# Editing a minibinder against Burkholderia acyl carrier protein

The target is acyl carrier protein from Burkholderia.

Target sequence: MELSEAQATTEHRVKTIIREQLCISNPAIDNGASFQTDLGADSLDIVEMTMTLEDEFGFEIPDSKMLQLTTVQSVIDYCAANAGKVPA

Starting minibinder sequence: SPAATPAIKLGLFSAYREALKQQRKAGGRAKHSAKEIREGISGALEVLESNEPSEDVIERMIDHLRPYMPPDVVARARREMYEALRAHQ

Co-folded model of the target and the binder:
């Protein structure tokens, strides 16, 4: 069950960054939520959030991948798959 | 063509990320603050979102970026935006 525990820790870290970037006080963020249509993020929020995620998890997100990370779950999945990879 | 807008927007966001990365790396030597860079990007984005893409629109966007971003970042953004425009003509 180590993957389940790592996923939950990743989910918590990701949601903390999302709440802080988007100024969301409600702790219940739906994992299926779209950043722009459901959470009210503008395009610049998404760019800034991805840079914060890179710093938190120690990887770089390619610009093309940034466009694919449209939901909370997509970010959680990406971060879980890439956590612990250290860019140069 | 309005079909070019998403690709032009991608070029704009790539420039924003690169400018912020360079600004953070420069630290106290940075010519422009993160706030100034965001202001330039916001102006360019408003131009793009209020107009049908054209060479004139791209140049107006670049005019918003040029005062606040490194010249190499601006030059690359301009090339990418023109490529996107031509791809959808």
């Amino acid at each position: 069950m180590e993957l389940s525990e790592a996923q939950a820790t990743t989910e918590h870290r990701v949601k903390t960054i999302i709440r802080e970037q988007l100024c969301i006080s409600n702790p219940a963020i739906d994992n299926g939520a779209s950043f722009q249509t459901d959470l009210g993020a503008d395009s610049l929020d998404i760019v800034e959030m991805t840079m914060t995620l890179e710093d938190e998890f120690g990887f770089e997100i390619p610009d093309s991948k940034m466009l694919q990370l449209t939901t909370v779950q997509s970010v959680i999945d990406y971060c879980a798959a890439n956590a612990g990879k250290v860019p140069a | 063509s309005p079909a070019a807008t998403p690709a032009i927007k991608l070029g704009l966001f790539s420039a924003y990320r690169e400018a912020l990365k360079q600004q953070r790396k420069a630290g106290g030597r940075a010519k422009h603050s993160a706030k100034e860079i965001r202001e330039g990007i916001s102006g360019a984005l408003e131009v793009l979102e209020s107009n049908e893409p054209s060479e004139d629109v791209i140049e107006r966007m670049i005019d918003h970026l040029r005062p606040y971003m490194p010249p190499d970042v601006v030059a690359r953004a301009r090339r990418e935006m023109y490529e996107a425009l031509r791809a959808h003509q």

Every structure and binding outcome here is a computed prediction, and none has been measured in the lab.

(1) The first variant is R17K, in the binder's first helix. Arg17 rests against the target's Val47 and Met66, forms salt bridges with its Glu54 and Asp63, and hydrogen-bonds to its backbone at Ile61. Carrying R17K, the binder is predicted to bind better than the starting design. Lys17 keeps those polar contacts but lies against the target's Met51 instead, while the binder's Phe13 picks up the target's Leu44. The slimmer lysine may fit this acidic site more easily while supplying the same charge. This variant becomes the parent sequence, the best design so far and the base for the next edit.

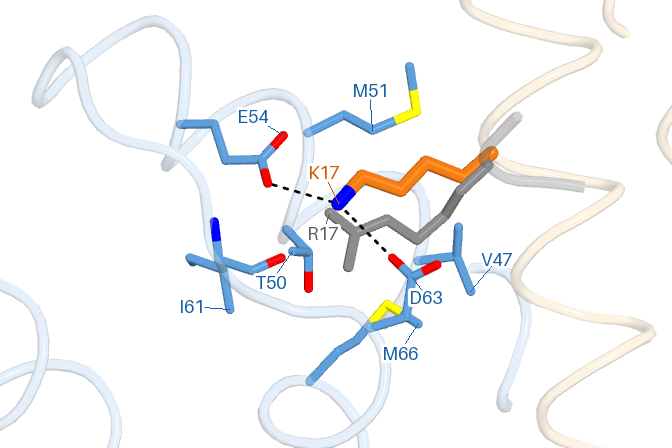
R17K, with the old side chain in gray, the new one in orange, and target residues including Val47, Met51, Glu54, Ile61 and Asp63 in blue. Dashes in these pictures mark polar contacts in a single prediction; some don't hold up in repeat predictions, and the text doesn't count them.

(2) K9L replaces a first-helix lysine that has no lasting contact with the target in the parent sequence. The predicted consequence is preserved binding. Leu9 finds no regular partner either, so the added hydrophobic surface probably goes unused. The parent sequence keeps Lys9.

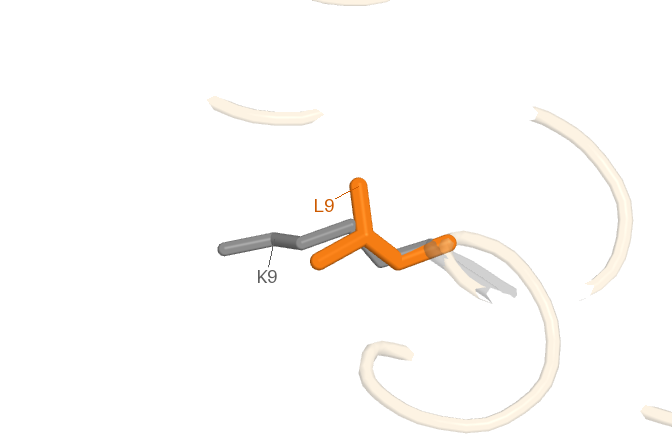
K9L, with no target residue near enough to be drawn.

(3) R38L is in the second helix, where Arg38 forms salt bridges with the target's Asp42, Asp45 and Glu48 and leans on its Leu44. In the prediction, this variant is a step back from the parent sequence. Leu38 still meets Leu44, but an uncharged side chain cannot pair with the acids, which likely explains the loss. New contacts elsewhere, including a salt bridge from the binder's Lys21 to the target's Glu54, do not appear to compensate. Arg38 stays.

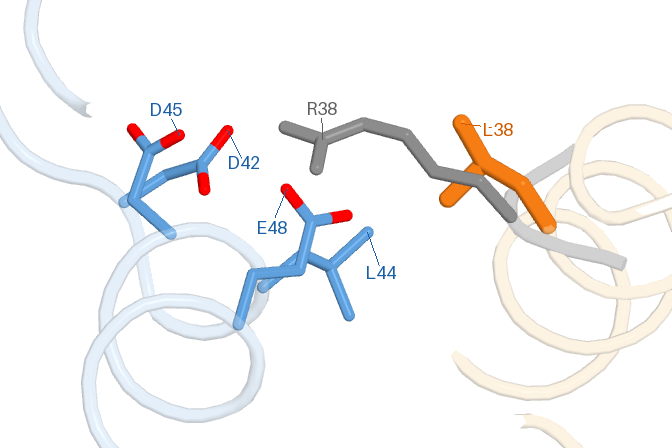
R38L beside the target's Asp42, Leu44, Asp45 and Glu48.

(4) F13L changes a first-helix phenylalanine that sits against the target's Ser43, Leu44, Val47 and Leu67. With F13L, the binder is predicted to bind far better than the parent sequence. Leu13 keeps all of those contacts except Leu44. Nearby, the binder's Lys9 gains a hydrogen bond to the target's Ser43, and Lys17 now reaches the target's Val47. One plausible reading is that the aromatic ring is too bulky here, and that leucine lets the helix settle while still covering the hydrophobic patch. F13L joins R17K in the parent sequence.

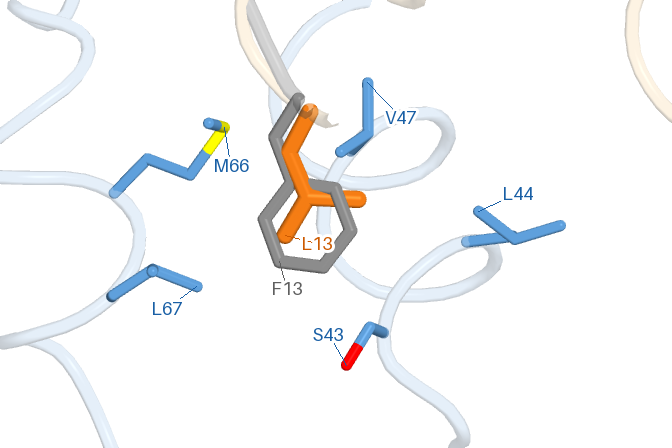
F13L among the target's Ser43, Leu44, Val47, Met66 and Leu67.

(5) I41A shortens a second-helix isoleucine that touches the target's Leu44. The modelled consequence is stronger binding. Ala41 touches the same leucine, so the contacts alone do not explain the gain. Perhaps a methyl group leaves Leu44 more room than a branched side chain does. I41A is carried forward with R17K and F13L.

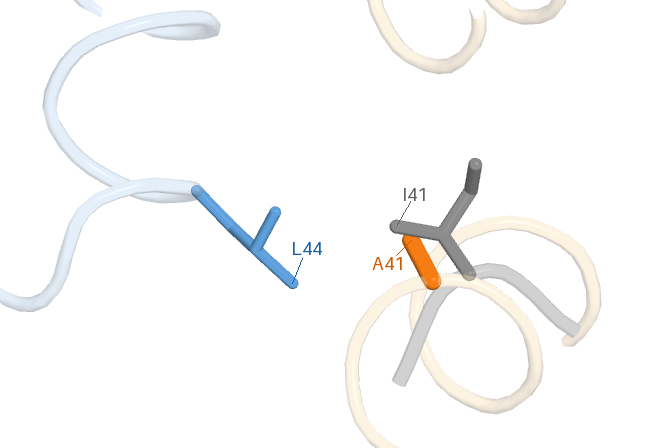
I41A next to the target's Leu44.

(6) D63E edits the binder's own Asp63, a third-helix residue with no consistent partner on the target. Computed binding shows no real change from the parent sequence. Glu63 has the same charge and a little more reach, but it also stays out of the interface, which is presumably why it matters so little. The edit is not kept.

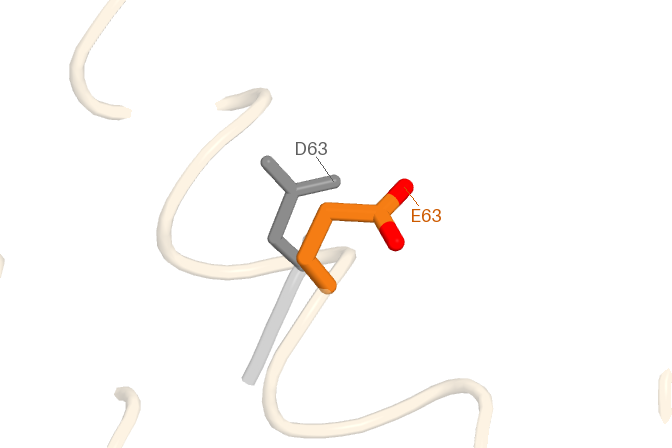
The binder's D63E edit, with no target residue within drawing range.

(7) E39R reverses a charge on the second helix, at a glutamate that does not engage the target in any sustained way. Carrying E39R, the binder is expected to bind like the parent sequence. Although Arg39 is next in sequence to Arg38, it forms no stable contact with the target's acids. Positive charge apparently needs the right placement to help, and Glu39 remains.

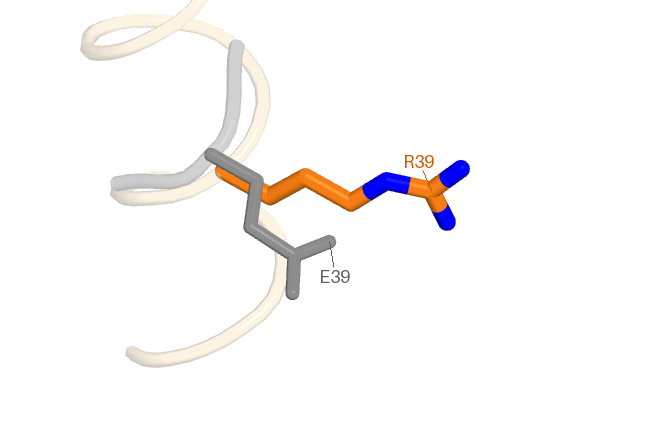
E39R, with no target residue close enough to appear.

(8) K21E reverses a charge on the first helix, where Lys21 only grazes the target's Met51 and Glu54. The result is that predicted binding holds steady. Glu21 puts a negative charge near Glu54, which would normally be unfavorable. The side chains may have enough freedom and water around them to soften the repulsion. The parent sequence keeps Lys21.

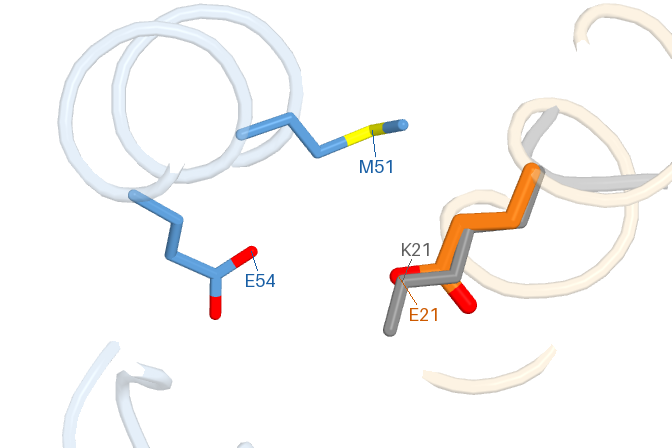
K21E near the target's Met51 and Glu54.

(9) P2A replaces a proline at the start of the first helix that has no regular contact with the target. In the model, this variant is about level with the parent sequence. Ala2 is just as uninvolved, suggesting that this end of the chain contributes little to the interface. The edit is set aside.

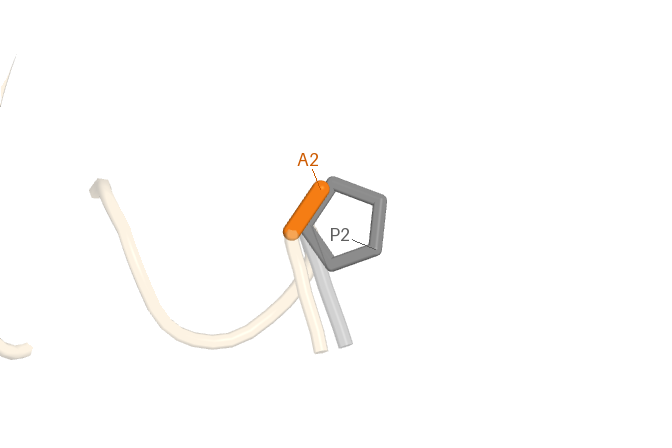
P2A, with no target residue near enough to show.

(10) K21R returns to the binder lysine that brushes the target's Met51 and Glu54, this time keeping its charge. With K21R, the binder is predicted to bind about as well as the parent sequence. Arg21 does form a salt bridge with Glu54, but an ion pair at the rim of an interface may only repay the cost of shedding water. Since lysine, glutamate and arginine all fare alike, charge seems unimportant at this position. Lys21 stays.

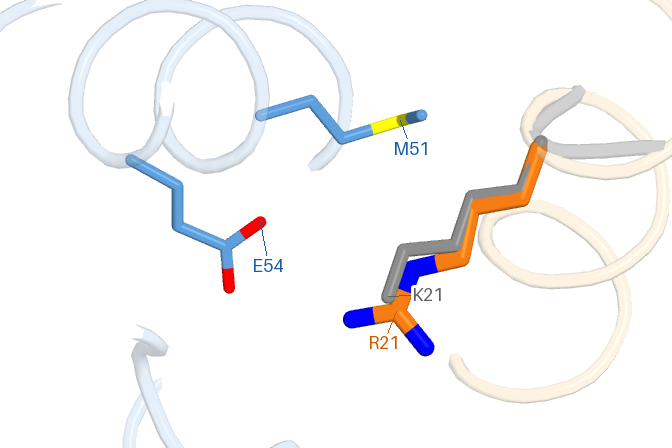
K21R alongside the target's Met51 and Glu54.

(11) G43E adds a side chain at the binder's Gly43, a second-helix position with no persistent target contact. The computed consequence is essentially unchanged binding. Glu43 gains no partner on the target. Glutamate generally suits a helix better than glycine does, but any such benefit does not show here, and the edit is left out.

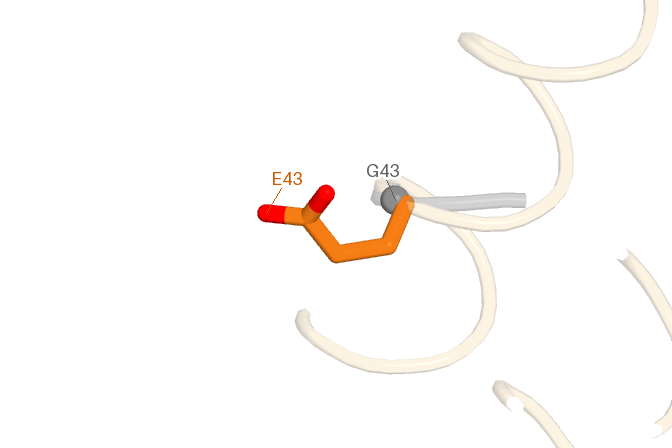
The binder's G43E edit, with no target residue close enough to draw.

(12) A41Q puts a longer, polar side chain where Ala41 meets the target's Leu44. Predicted binding marks a regression from the parent sequence. Gln41 still lies against Leu44, but the hydrogen bond from the binder's Lys9 to the target's Ser43 disappears. Both glutamine and isoleucine fare worse than alanine, which suggests that bulk here nudges the binder out of its preferred fit. Ala41 is retained.

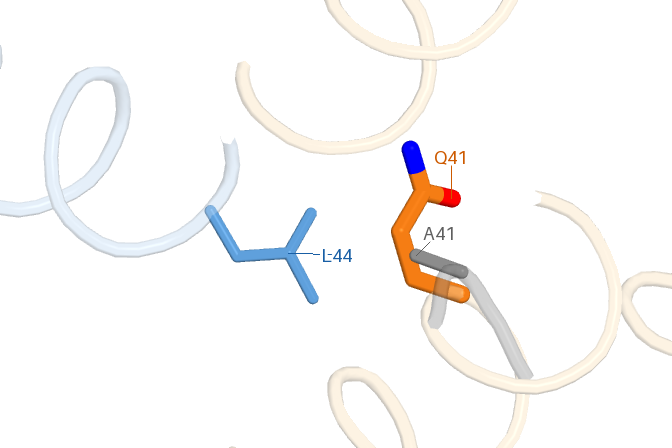
A41Q beside the target's Leu44.

(13) P6Q changes a first-helix proline that makes only glancing contact with the target's Leu67. Carrying P6Q, the binder is modelled as binding much like the parent sequence. Gln6 skims Leu67 just as lightly, so the position is probably too peripheral for the swap to count. Pro6 remains.

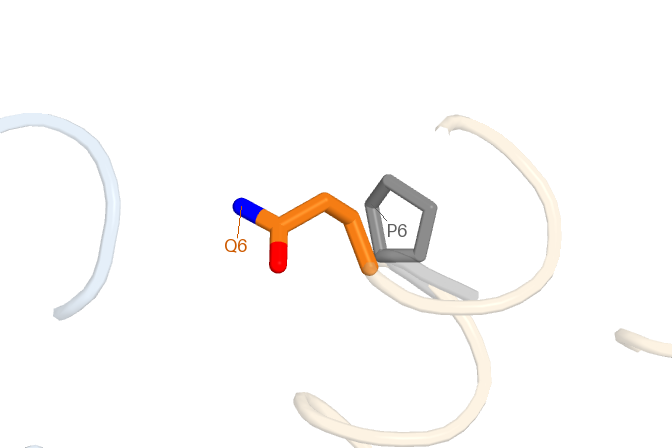
P6Q near the target's Leu67.

(14) A41G removes the methyl group that Ala41 presents to the target's Leu44. The effect is to preserve predicted binding. Gly41 hardly reaches Leu44, yet nothing clear is lost, which fits the idea that leaving room matters more here than making the contact. With no gain from the edit, the parent sequence keeps Ala41.

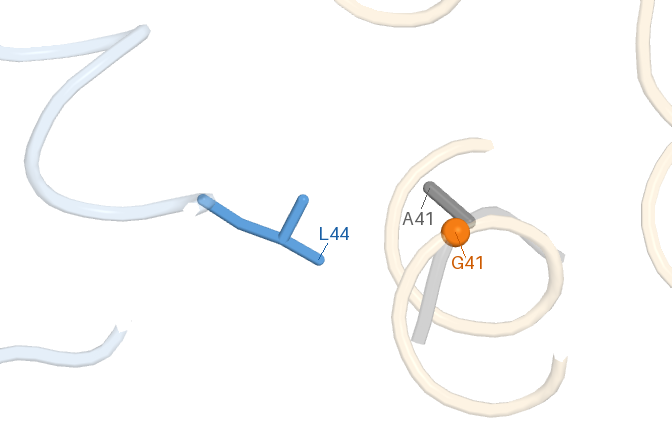
A41G with the target's Leu44.

(15) L20F enlarges a first-helix leucine that rests on the target's Met51. Against the target, this variant is predicted to fall behind the parent sequence. Phe20 touches both Met51 and the target's Glu48, and the binder's Lys21 also settles against Met51. Despite those added contacts, the ring may crowd the site, or hinder Glu48 in pairing with water and polar groups. Leu20 stays.

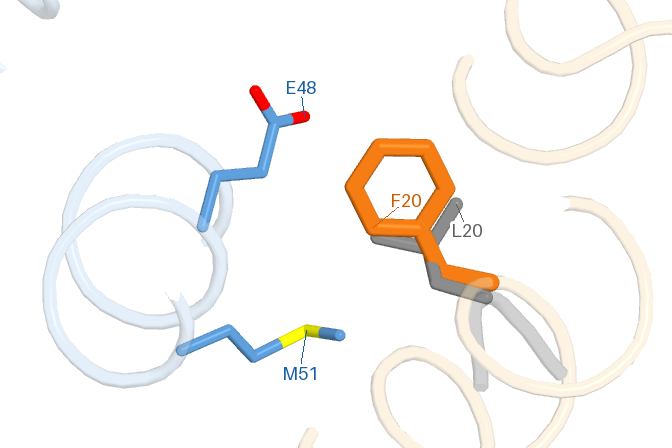
L20F beside the target's Glu48 and Met51.

(16) R38P replaces the binder arginine that pairs with the target's Asp42, Asp45 and Glu48 and lies along its Leu44. With R38P, the binder is expected to bind worse than the parent sequence. Pro38 makes none of the salt bridges and scarcely meets Leu44. Proline may also disturb the helix, but leucine loses ground here too, so the missing salt bridges are the simplest shared explanation. The edit is dropped.

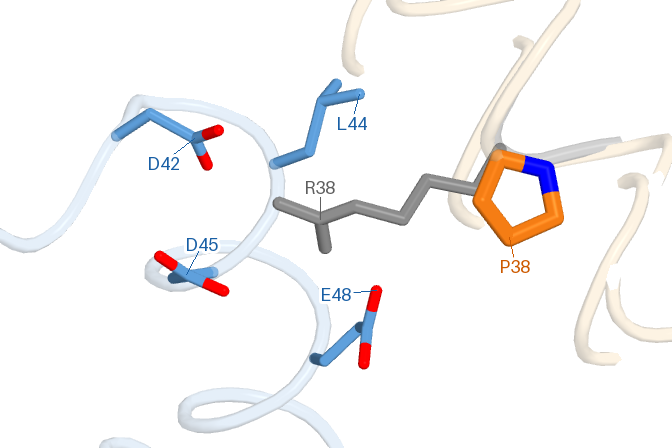
R38P with the target's Asp42, Leu44, Asp45 and Glu48.

(17) S42T adds a methyl group to the binder's Ser42, a second-helix residue in faint contact with the target's Leu44. The predicted consequence is binding of about the same strength. Thr42 also just brushes Leu44, so the extra carbon probably buries little surface. Ser42 is kept.

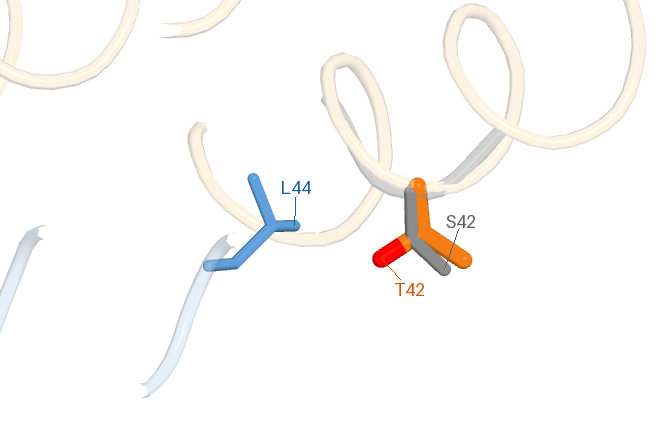
S42T near the target's Leu44.

(18) S42E puts a long, acidic side chain in place of the same serine on the fringe of the target's Leu44. The prediction for this variant shows no clear change from the parent sequence. The binder's Glu42 now lies against Leu44, but it also brings its charge close to the target's Asp42. Better packing and repulsion may cancel, or both may be weak. The edit is not carried forward.

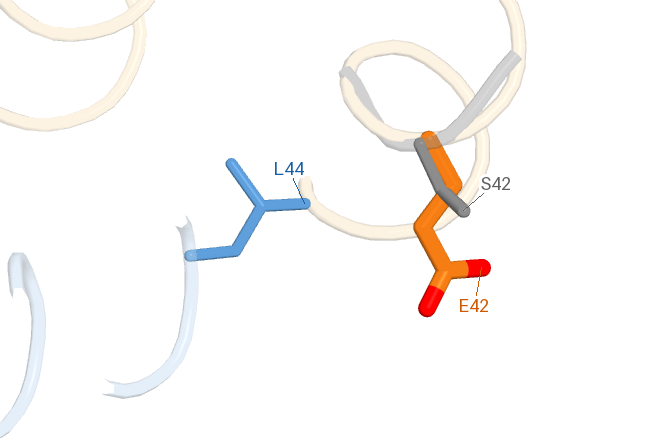
S42E next to the target's Leu44.

The best design overall is variant 5, which combines R17K, F13L and I41A. It is predicted to bind far better than the starting design, and its interface is modelled with confidence.

Final sequence: SPAATPAIKLGLLSAYKEALKQQRKAGGRAKHSAKEIREGASGALEVLESNEPSEDVIERMIDHLRPYMPPDVVARARREMYEALRAHQ

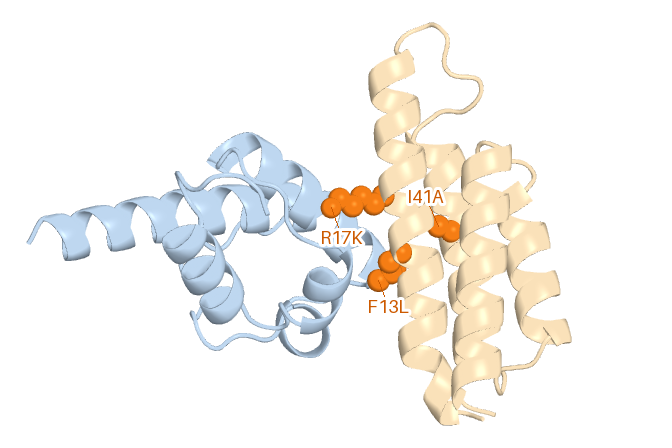
The whole final complex, with the target in pale blue, the binder in pale orange, and the side chains changed by R17K, F13L and I41A as orange spheres.

So what does this target want from a binder? The predictions favor modestly sized hydrophobic side chains flanked by well-placed positive charges. The binder's first helix carries most of the interface, with Leu10, Leu13, Tyr16, Leu20 and Arg24 covering the target's Leu67, Val47, Leu44 and Met51. The binder's Lys9, Ser14 and Tyr16 add hydrogen bonds to the target's Ser43, Asp63 and Glu48, respectively. Binder positions 10, 14, 16 and 24 are never varied, so their roles rest on the modelled contacts alone.

The target's acidic patches each pair with a basic binder residue. At position 17, facing the target's Glu54 and Asp63, the predictions prefer lysine to arginine. At position 38, facing the target's Asp42, Asp45 and Glu48, they prefer arginine to either leucine or proline. For packing, they favor leucine over phenylalanine at position 20 and especially at position 13, and a residue as small as alanine or glycine at position 41.

The edits tried at the rim or away from the interface make little predicted difference, even when they add a salt bridge. What the predictions advise against is phenylalanine at binder positions 13 and 20, bulk at position 41, and losing the salt bridges of Arg38.